# Side-chain swaps in a nanobody against a peptidyl-prolyl cis-trans isomerase

The starting design is a 114-residue nanobody modelled against a peptidyl-prolyl cis-trans isomerase. Every structure and binding verdict here comes from computation rather than experiment.

Target: MNGMKVETLKQGSGEESKNGDTVNVHYTGTLEDGTKFDSSVDRNQPFSFTLGAGQVIKGWDLGVLGMKIGEKRKLTIPSDLGYGSTGTPGGPIPPNATLIFEVELLGINN

Starting nanobody: QVQLVETGGGLVQPGGSLRLSCTASGFTVSKNEMTWYRQAPGKQRELVAVINALDGATNYTDSVRGRFTISRDNTKNMVYLQMNSLKPEDTAVYYCNVPLSPSWGQGTQVTVSS

Structure prediction before any mutation:
């Protein structure tokens, strides 16, 4: 998967998410050393975005595609599909970082 | 191409008000969660305010709750941050974005100083 590892942690059911859908997820992101850099769970606020639109990092557009509601995935995203050699200057992600996400799909277009 | 442009920053005295604007292109603000962040000198960027795509629910970091209001204008594809009762600790560069965005805008500087 383009150097990205995708592991199903929990199966979902129903229709699959597709490009163009507005999807609603919970996620937690960590660096390879376990450092948490972001979590919608910690904010108690699900995150909604348009899948396949390029407004999130490429590893997410690829890794969330095809999820069913209730499904949870672990995404191991190499830097080429994340923030590359730049990282997030001023933010928590260093250059060339591999990102680890657990993502749970909560809804599609609702 | 997704772009976000922040405007409306400036110098203001304590107790003053500013309204920041975020112009989005390449996507529809009403279909995406929109977030204001800020970064003070020497600190990491922090979340300030969120507006949820699906139900329009808002949330705020505790230090701005009751003073700042996030809103959006779907006909103009814009997001706003109304900042009232400004304090020196609100001094920062303010950014609008979505979580996990591949890039950031230049931001808009807010300076609260007597």
């Amino acid at each position: 998967m383009n150097g990205m590892k995708v592991e199903t942690l929990k199966q979902g059911s129903g229709e699959e998410s597709k490009n163009g859908d507005t999807v609603n997820v919970h996620y937690t992101g960590t660096l390879e050393d376990g450092t948490k850099f972001d979590s919608s769970v910690d904010r108690n606020q699900p995150f909604s975005f348009t899948l396949g639109a390029g407004q999130v990092i490429k590893g997410w557009d690829l890794g969330v595609l095809g999820m069913k509601i209730g499904e949870k995935r672990k995404l191991t995203i190499p830097s080429d599909l994340g923030y590359g050699s730049t990282g997030t200057p001023g933010g928590p992600i260093p250059p060339n970082a591999t990102l680890i996400f657990e993502v749970e799909l909560l809804g599609i277009n609702n | 191409q997704v772009q976000l442009v922040e405007t409306g920053g400036g110098l203001v005295q304590p107790g003053g008000s500013l309204r920041l604007s975020c112009t989005a292109s390449g996507f529809t603000v009403s279909k995406n969660e929109m977030t204001w962040y800020r970064q003070a000198p020497g600190k990491q960027r922090e979340l300030v305010a969120v507006i949820n795509a699906l139900d329009g629910a808002t949330n705020y970091t505790d230090s701005v709750r009751g003073r700042f209001t996030i809103s959006r204008d779907n006909t103009k594809n814009m997001v706003y941050l109304q900042m009232n009762s400004l304090k020196p600790e609100d001094t920062a560069v303010y950014y609008c974005n979505v979580p996990l965005s591949p890039s950031w805008g230049q931001g808009t500087q807010v300076t609260v100083s007597s």

Numbering runs sequentially along each chain, not by an antibody scheme, and residues are the binder's unless labelled as the target's.

In CDR3, L100 lies among target Y27, V56, W60 and F101, while its backbone hydrogen-bonds to target I57 and Y83. In CDR1, N32 and E33 bond to the target strand running from F47 to T50, and N52 of CDR2 bonds to the backbone of target P46. Framework Q39 and R45 meet the target loop around G90.

## 1. P102Y

P102, in CDR3, rests against target V56. In the model, P102Y appears to compromise binding severely. No reliable pose emerges, perhaps because the loop depends on proline's compact, rigid ring. The starting design is retained.

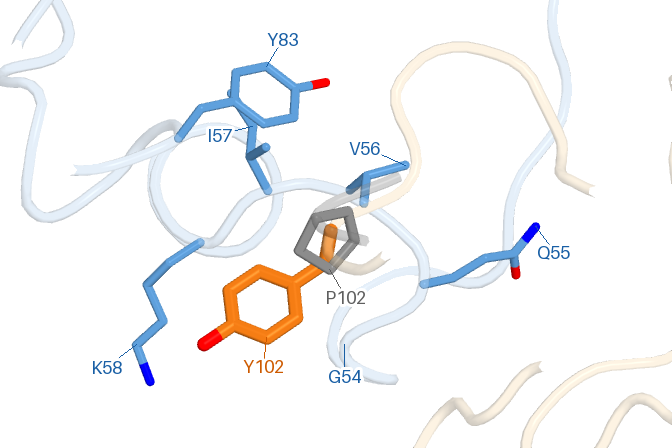
P102Y near target Q55, V56 and Y83, with the old side chain gray, the new one orange and target residues blue. Dashes in these pictures mark polar contacts in a single prediction; the text follows the consensus of the predictions, so the two can differ.

## 2. A57R/N59H/P102R

In CDR2, A57 has no stable contact and N59 grazes target R43 and Q45, while P102 leans on target V56. A57R/N59H/P102R makes for a worse predicted binder than the start and is dropped. Its placement is uncertain. Losing proline may again matter, but no swap is isolated.

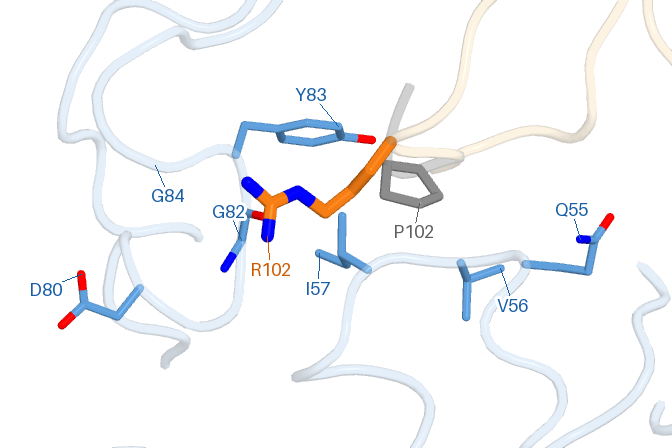
P102R near target Q55, V56 and Y83.

## 3. L54N/V98K/L100A

L54, in CDR2, touches target T22, N24 and N110; V98 touches target Q55; and L100 occupies the hydrophobic pocket. The L54N/V98K/L100A variant shows far poorer predicted binding and is discarded. It finds no dependable pose. Removing so much nonpolar surface is a plausible cause, though the blame cannot be apportioned.

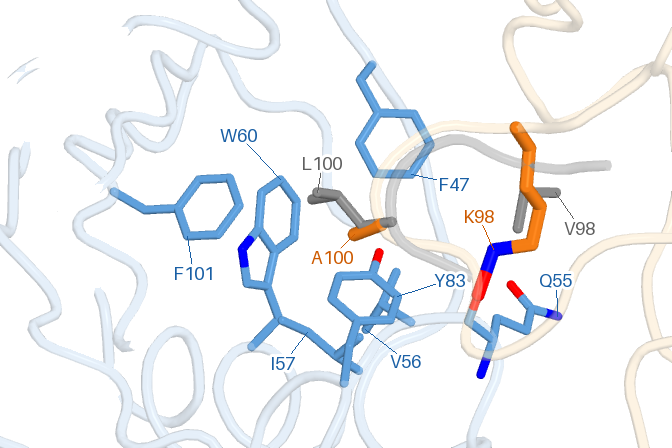
L100A and V98K among target F47, Q55, V56, W60 and F101.

## 4. E33D/A57R/N59H

E33 lies against target F47 and pairs backbones with target S48, whereas A57 and N59 make little contact. Predicted affinity following E33D/A57R/N59H turns out higher, making this the best design so far.

D33 keeps glutamate's contacts, and its side chain now packs against target S48 and bonds to that backbone. R57 meets target Q45 through packing and a backbone hydrogen bond, and H59 rests on target R43. Any of these could contribute. Since the CDR2 pair also appears in step 2, suspicion there shifts toward P102R.

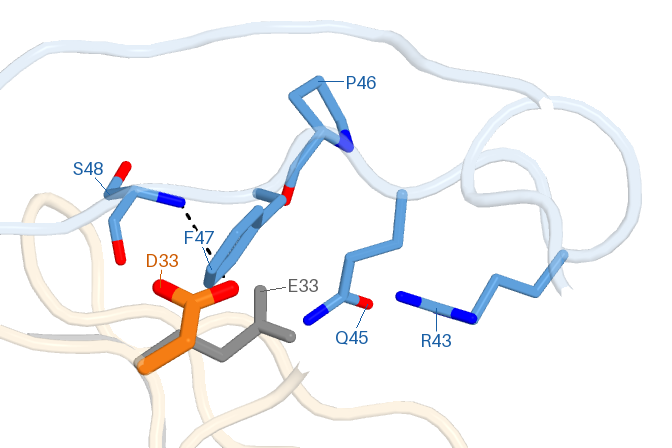
E33D beside target P46, F47 and S48.

## 5. A53S

A53, in CDR2, only brushes target S48. A53S appears to weaken computed binding, so alanine stays. Serine makes the same faint contact, and its hydroxyl may give up water without gaining a partner.

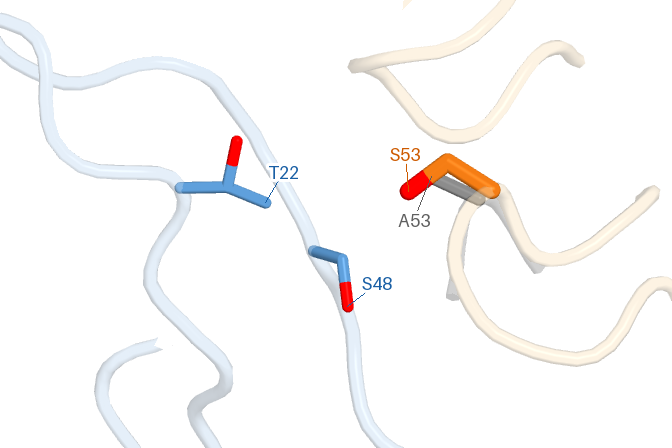
A53S near target T22 and S48.

## 6. L100D

L100 is surrounded by target Y27, F47, V56, W60 and F101. L100D makes for a much worse binder in the prediction and is rejected. The complex cannot be placed with confidence, probably because burying a carboxylate among nonpolar groups is costly.

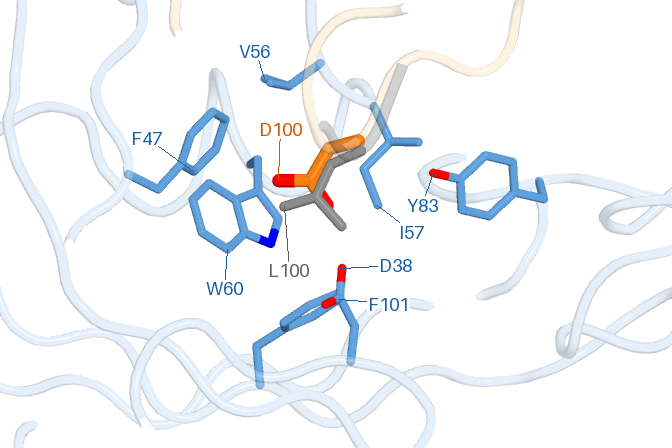
L100D, laid onto the earlier design's pose, among target F47, V56, W60 and F101.

## 7. D33Y/R57H/S101F

D33 engages target F47 and S48, R57 meets target Q45, and the backbone of S101 bonds to target Y83. The D33Y/R57H/S101F variant shows much poorer modelled binding and is set aside. No trustworthy pose results. The new rings may crowd the interface, but their effects cannot be separated.

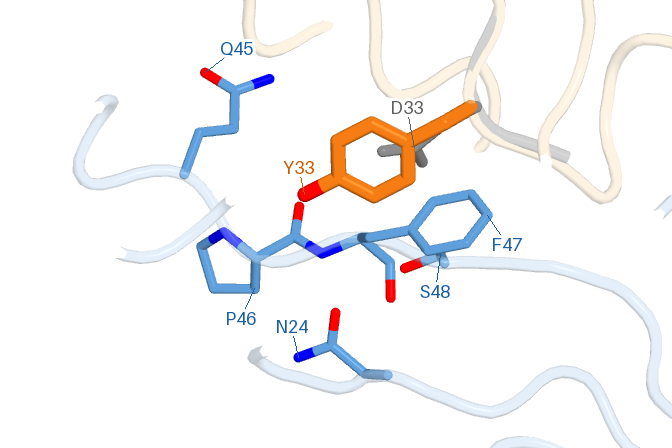
D33Y, laid onto the earlier design's pose, beside target P46, F47 and S48.

## 8. T28S

T28, in CDR1, makes no lasting contact with the target. Computed affinity following T28S turns out higher, and the swap is carried forward. Serine is equally detached, and R57 stops packing against target Q45, so the contacts do not explain the gain.

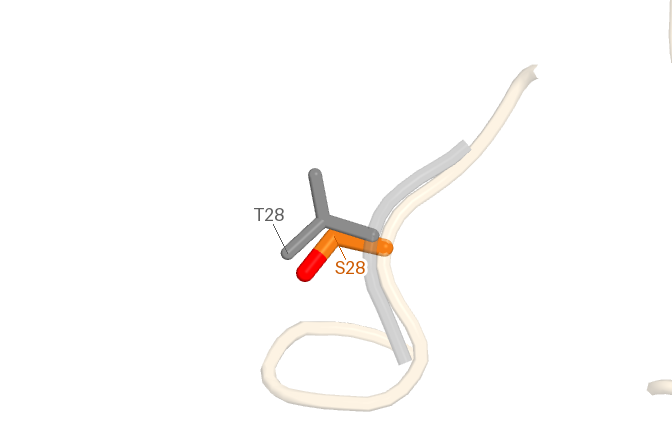
T28S, with no target residue close enough to be drawn.

## 9. D33S

D33 lies against target F47 and S48 and bonds to the latter's backbone. D33S appears to compromise predicted binding, and aspartate remains. Serine preserves the hydrogen bonds but no longer packs against target S48. It may be too small here, despite new contacts from Q39 to target G90 and from V50 and H59 to target Q45.

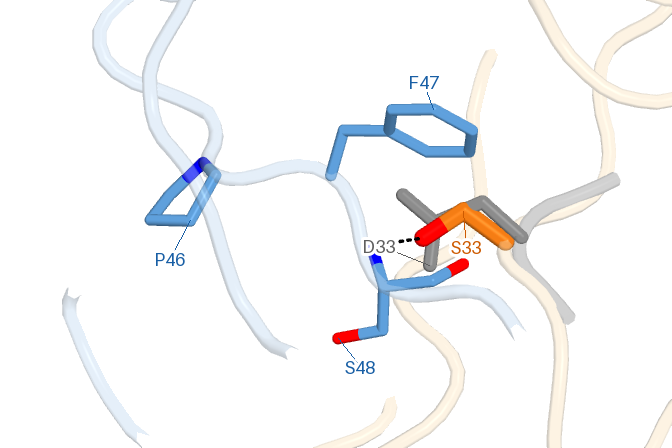
D33S beside target P46, F47 and S48.

## 10. K31T

K31, in CDR1, skims target T22, S48, F49 and T50. K31T makes for an essentially unchanged predicted binder and is not adopted.

Threonine bonds to target T50 through both backbone and side chain, while Q44 reaches target P92 and H59 reaches target Q45. However, N32 leaves target F49 and R57 loses a bond to the backbone of target N44, so gains and losses may cancel.

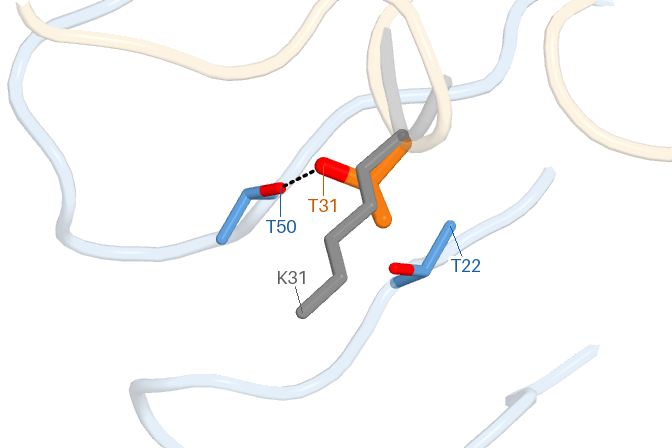
K31T near target T22 and T50.

## 11. T58S

T58, in CDR2, has only glancing contact with target Q45. The T58S variant shows poorer computed binding, so threonine is kept. Serine sits similarly, but R57 loses its bond to target N44 and V98 its packing against target F47. Threonine's branch may help hold the local backbone in shape.

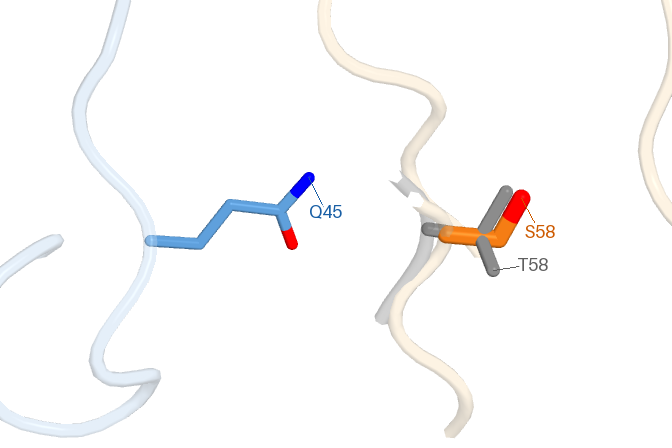
T58S near target Q45.

## 12. V50N

V50, in CDR2, lightly touches target R43 and Q45. Predicted affinity following V50N turns out about the same, and valine stays. Asparagine bonds to target Q45 and L47 gains contact with target R43, possibly offset by loss of the bond from R57 to target N44.

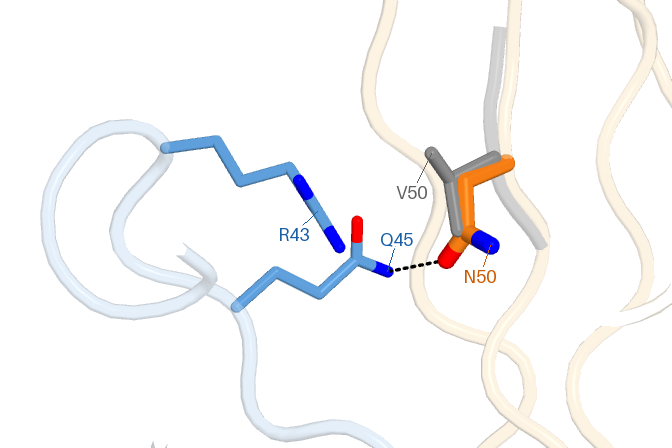
V50N near target R43 and Q45.

## 13. N52D

N52 hydrogen-bonds to target S48 and the backbone of target P46. In the model, N52D appears to damage binding heavily and is rejected. Both bonds vanish, leaving only faint contact with target Q45, P46 and S48. The likely reason is that a proline carbonyl needs a donor, which an amide supplies and a carboxylate cannot.

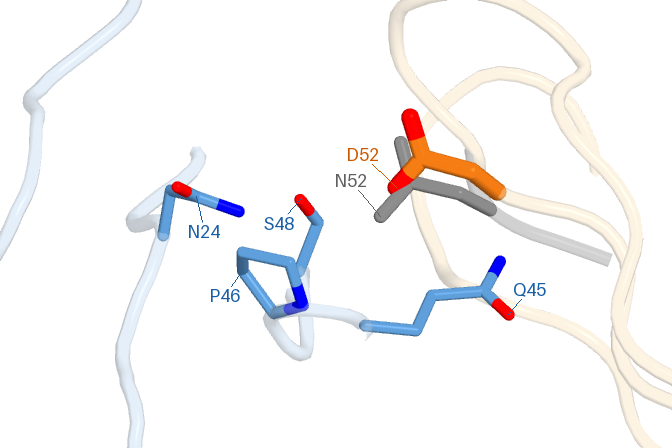
N52D near target Q45, P46 and S48.

## 14. S101T

S101, in CDR3, bonds through its backbone to target Y83. S101T makes for a worse predicted binder, so serine is retained. The bond survives and the contacts offer no explanation, although a branched side chain might strain the loop beside L100.

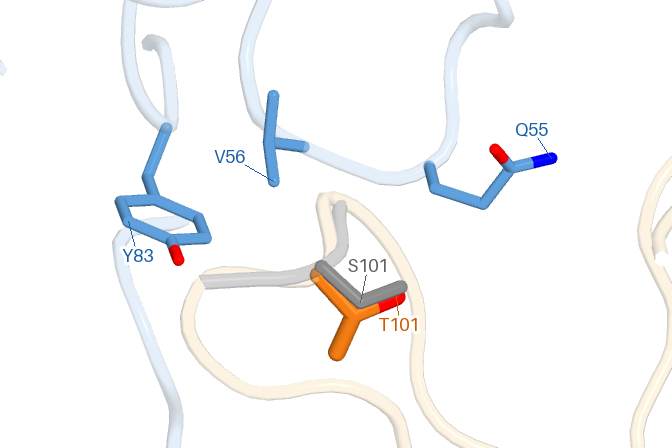
S101T near target Q55, V56 and Y83.

## 15. A53T

A53 sits at the margin of target S48. The A53T variant shows poorer modelled binding and is dropped. Threonine remains just as marginal, although the backbone of K31 gains a bond to target T50. As with serine, an unpartnered hydroxyl may be the cost.

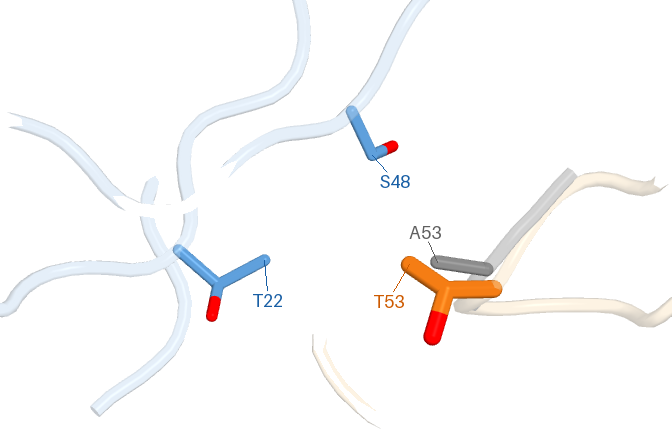
A53T near target T22 and S48.

## 16. D33H

D33 holds the target strand at F47 and S48. Expected affinity following D33H turns out far lower, leaving the best design so far in place. The variant has no well-defined pose, suggesting that a rigid ring fits badly where the backbones pair.

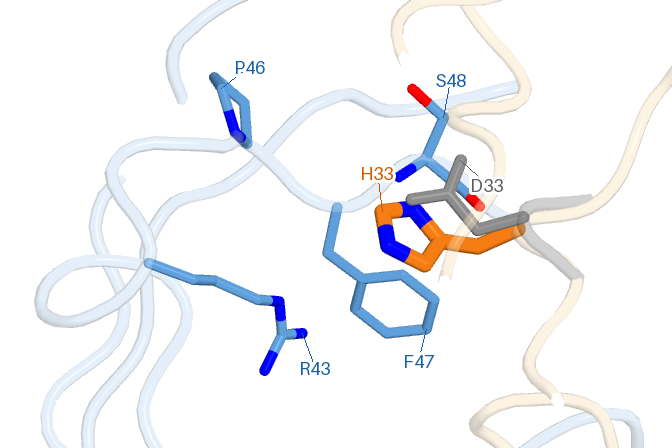
D33H, laid onto the earlier design's pose, beside target P46, F47 and S48.

## 17. F27T

F27, in CDR1, lays its ring against target Q55. F27T appears to boost predicted binding and joins the best design so far. Threonine hydrogen-bonds to target Q55, which also gains a bond from the backbone of G26 and packing from N32. A small polar residue probably suits this glutamine's amide and lets the loop settle closer.

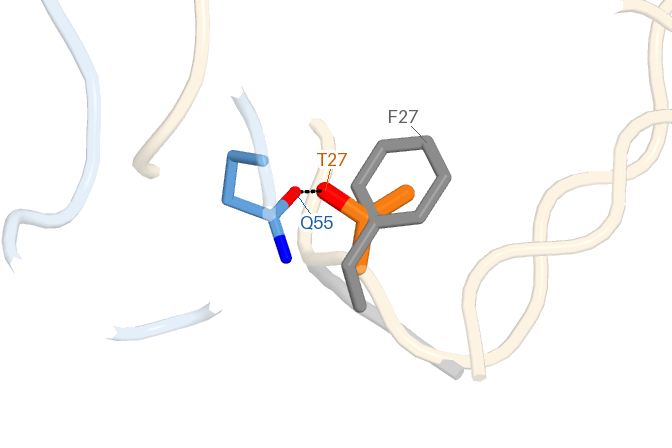
F27T beside target Q55.

## 18. D33L

D33 combines packing against target F47 and S48 with bonds to the target backbone. D33L makes for a far worse predicted binder and is discarded. No convincing pose is found. Leucine branches like aspartate but is bulkier and nonpolar, so it may crowd the strand without satisfying its polar groups.

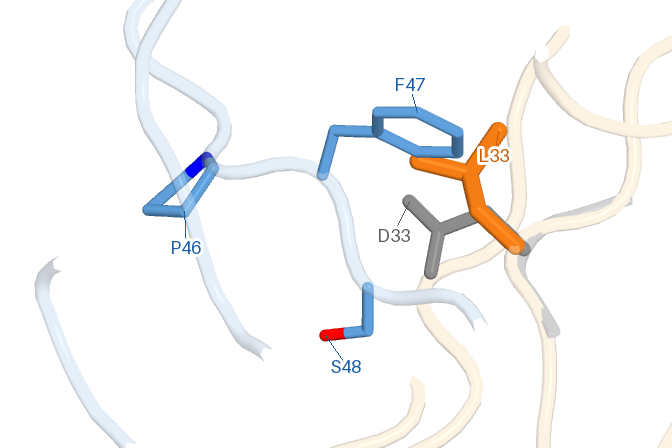
D33L, laid onto the earlier design's pose, beside target P46, F47 and S48.

## What the predictions favor

The best design overall carries F27T/T28S/E33D/A57R/N59H. It is predicted to bind far better than the start, with a confidently modelled interface.

Final nanobody: QVQLVETGGGLVQPGGSLRLSCTASGTSVSKNDMTWYRQAPGKQRELVAVINALDGRTHYTDSVRGRFTISRDNTKNMVYLQMNSLKPEDTAVYYCNVPLSPSWGQGTQVTVSS

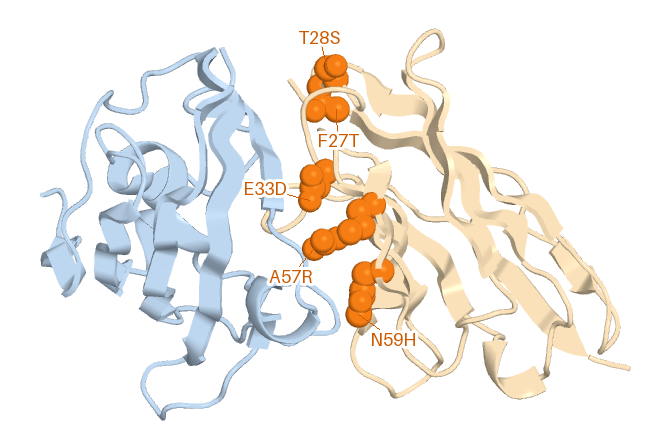
The final complex, with the target pale blue, the binder pale orange and side chains that differ from the start as orange spheres.

The predictions favor a hydrophobic anchor bordered by compact polar contacts. L100 fills the target's aromatic pocket, with V98 and P99 against target F47, serine at 101 and proline at 102. Along the target strand, aspartate fares best of the residues tried at binder position 33, and position 52 favors asparagine's hydrogen-bond donor. Threonine at 27 suits target Q55 better than phenylalanine. R57 and H59 add contacts of unisolated value, and the benefit of S28 is unexplained.

The predictions disfavor a carboxylate at 52 or 100, a ring or leucine at 33, and tyrosine at 102 most strongly. Hydroxyls at 53 and the conservative swaps T58S and S101T also cost predicted binding, while new hydrogen bonds at 31 or 50 bring no net gain.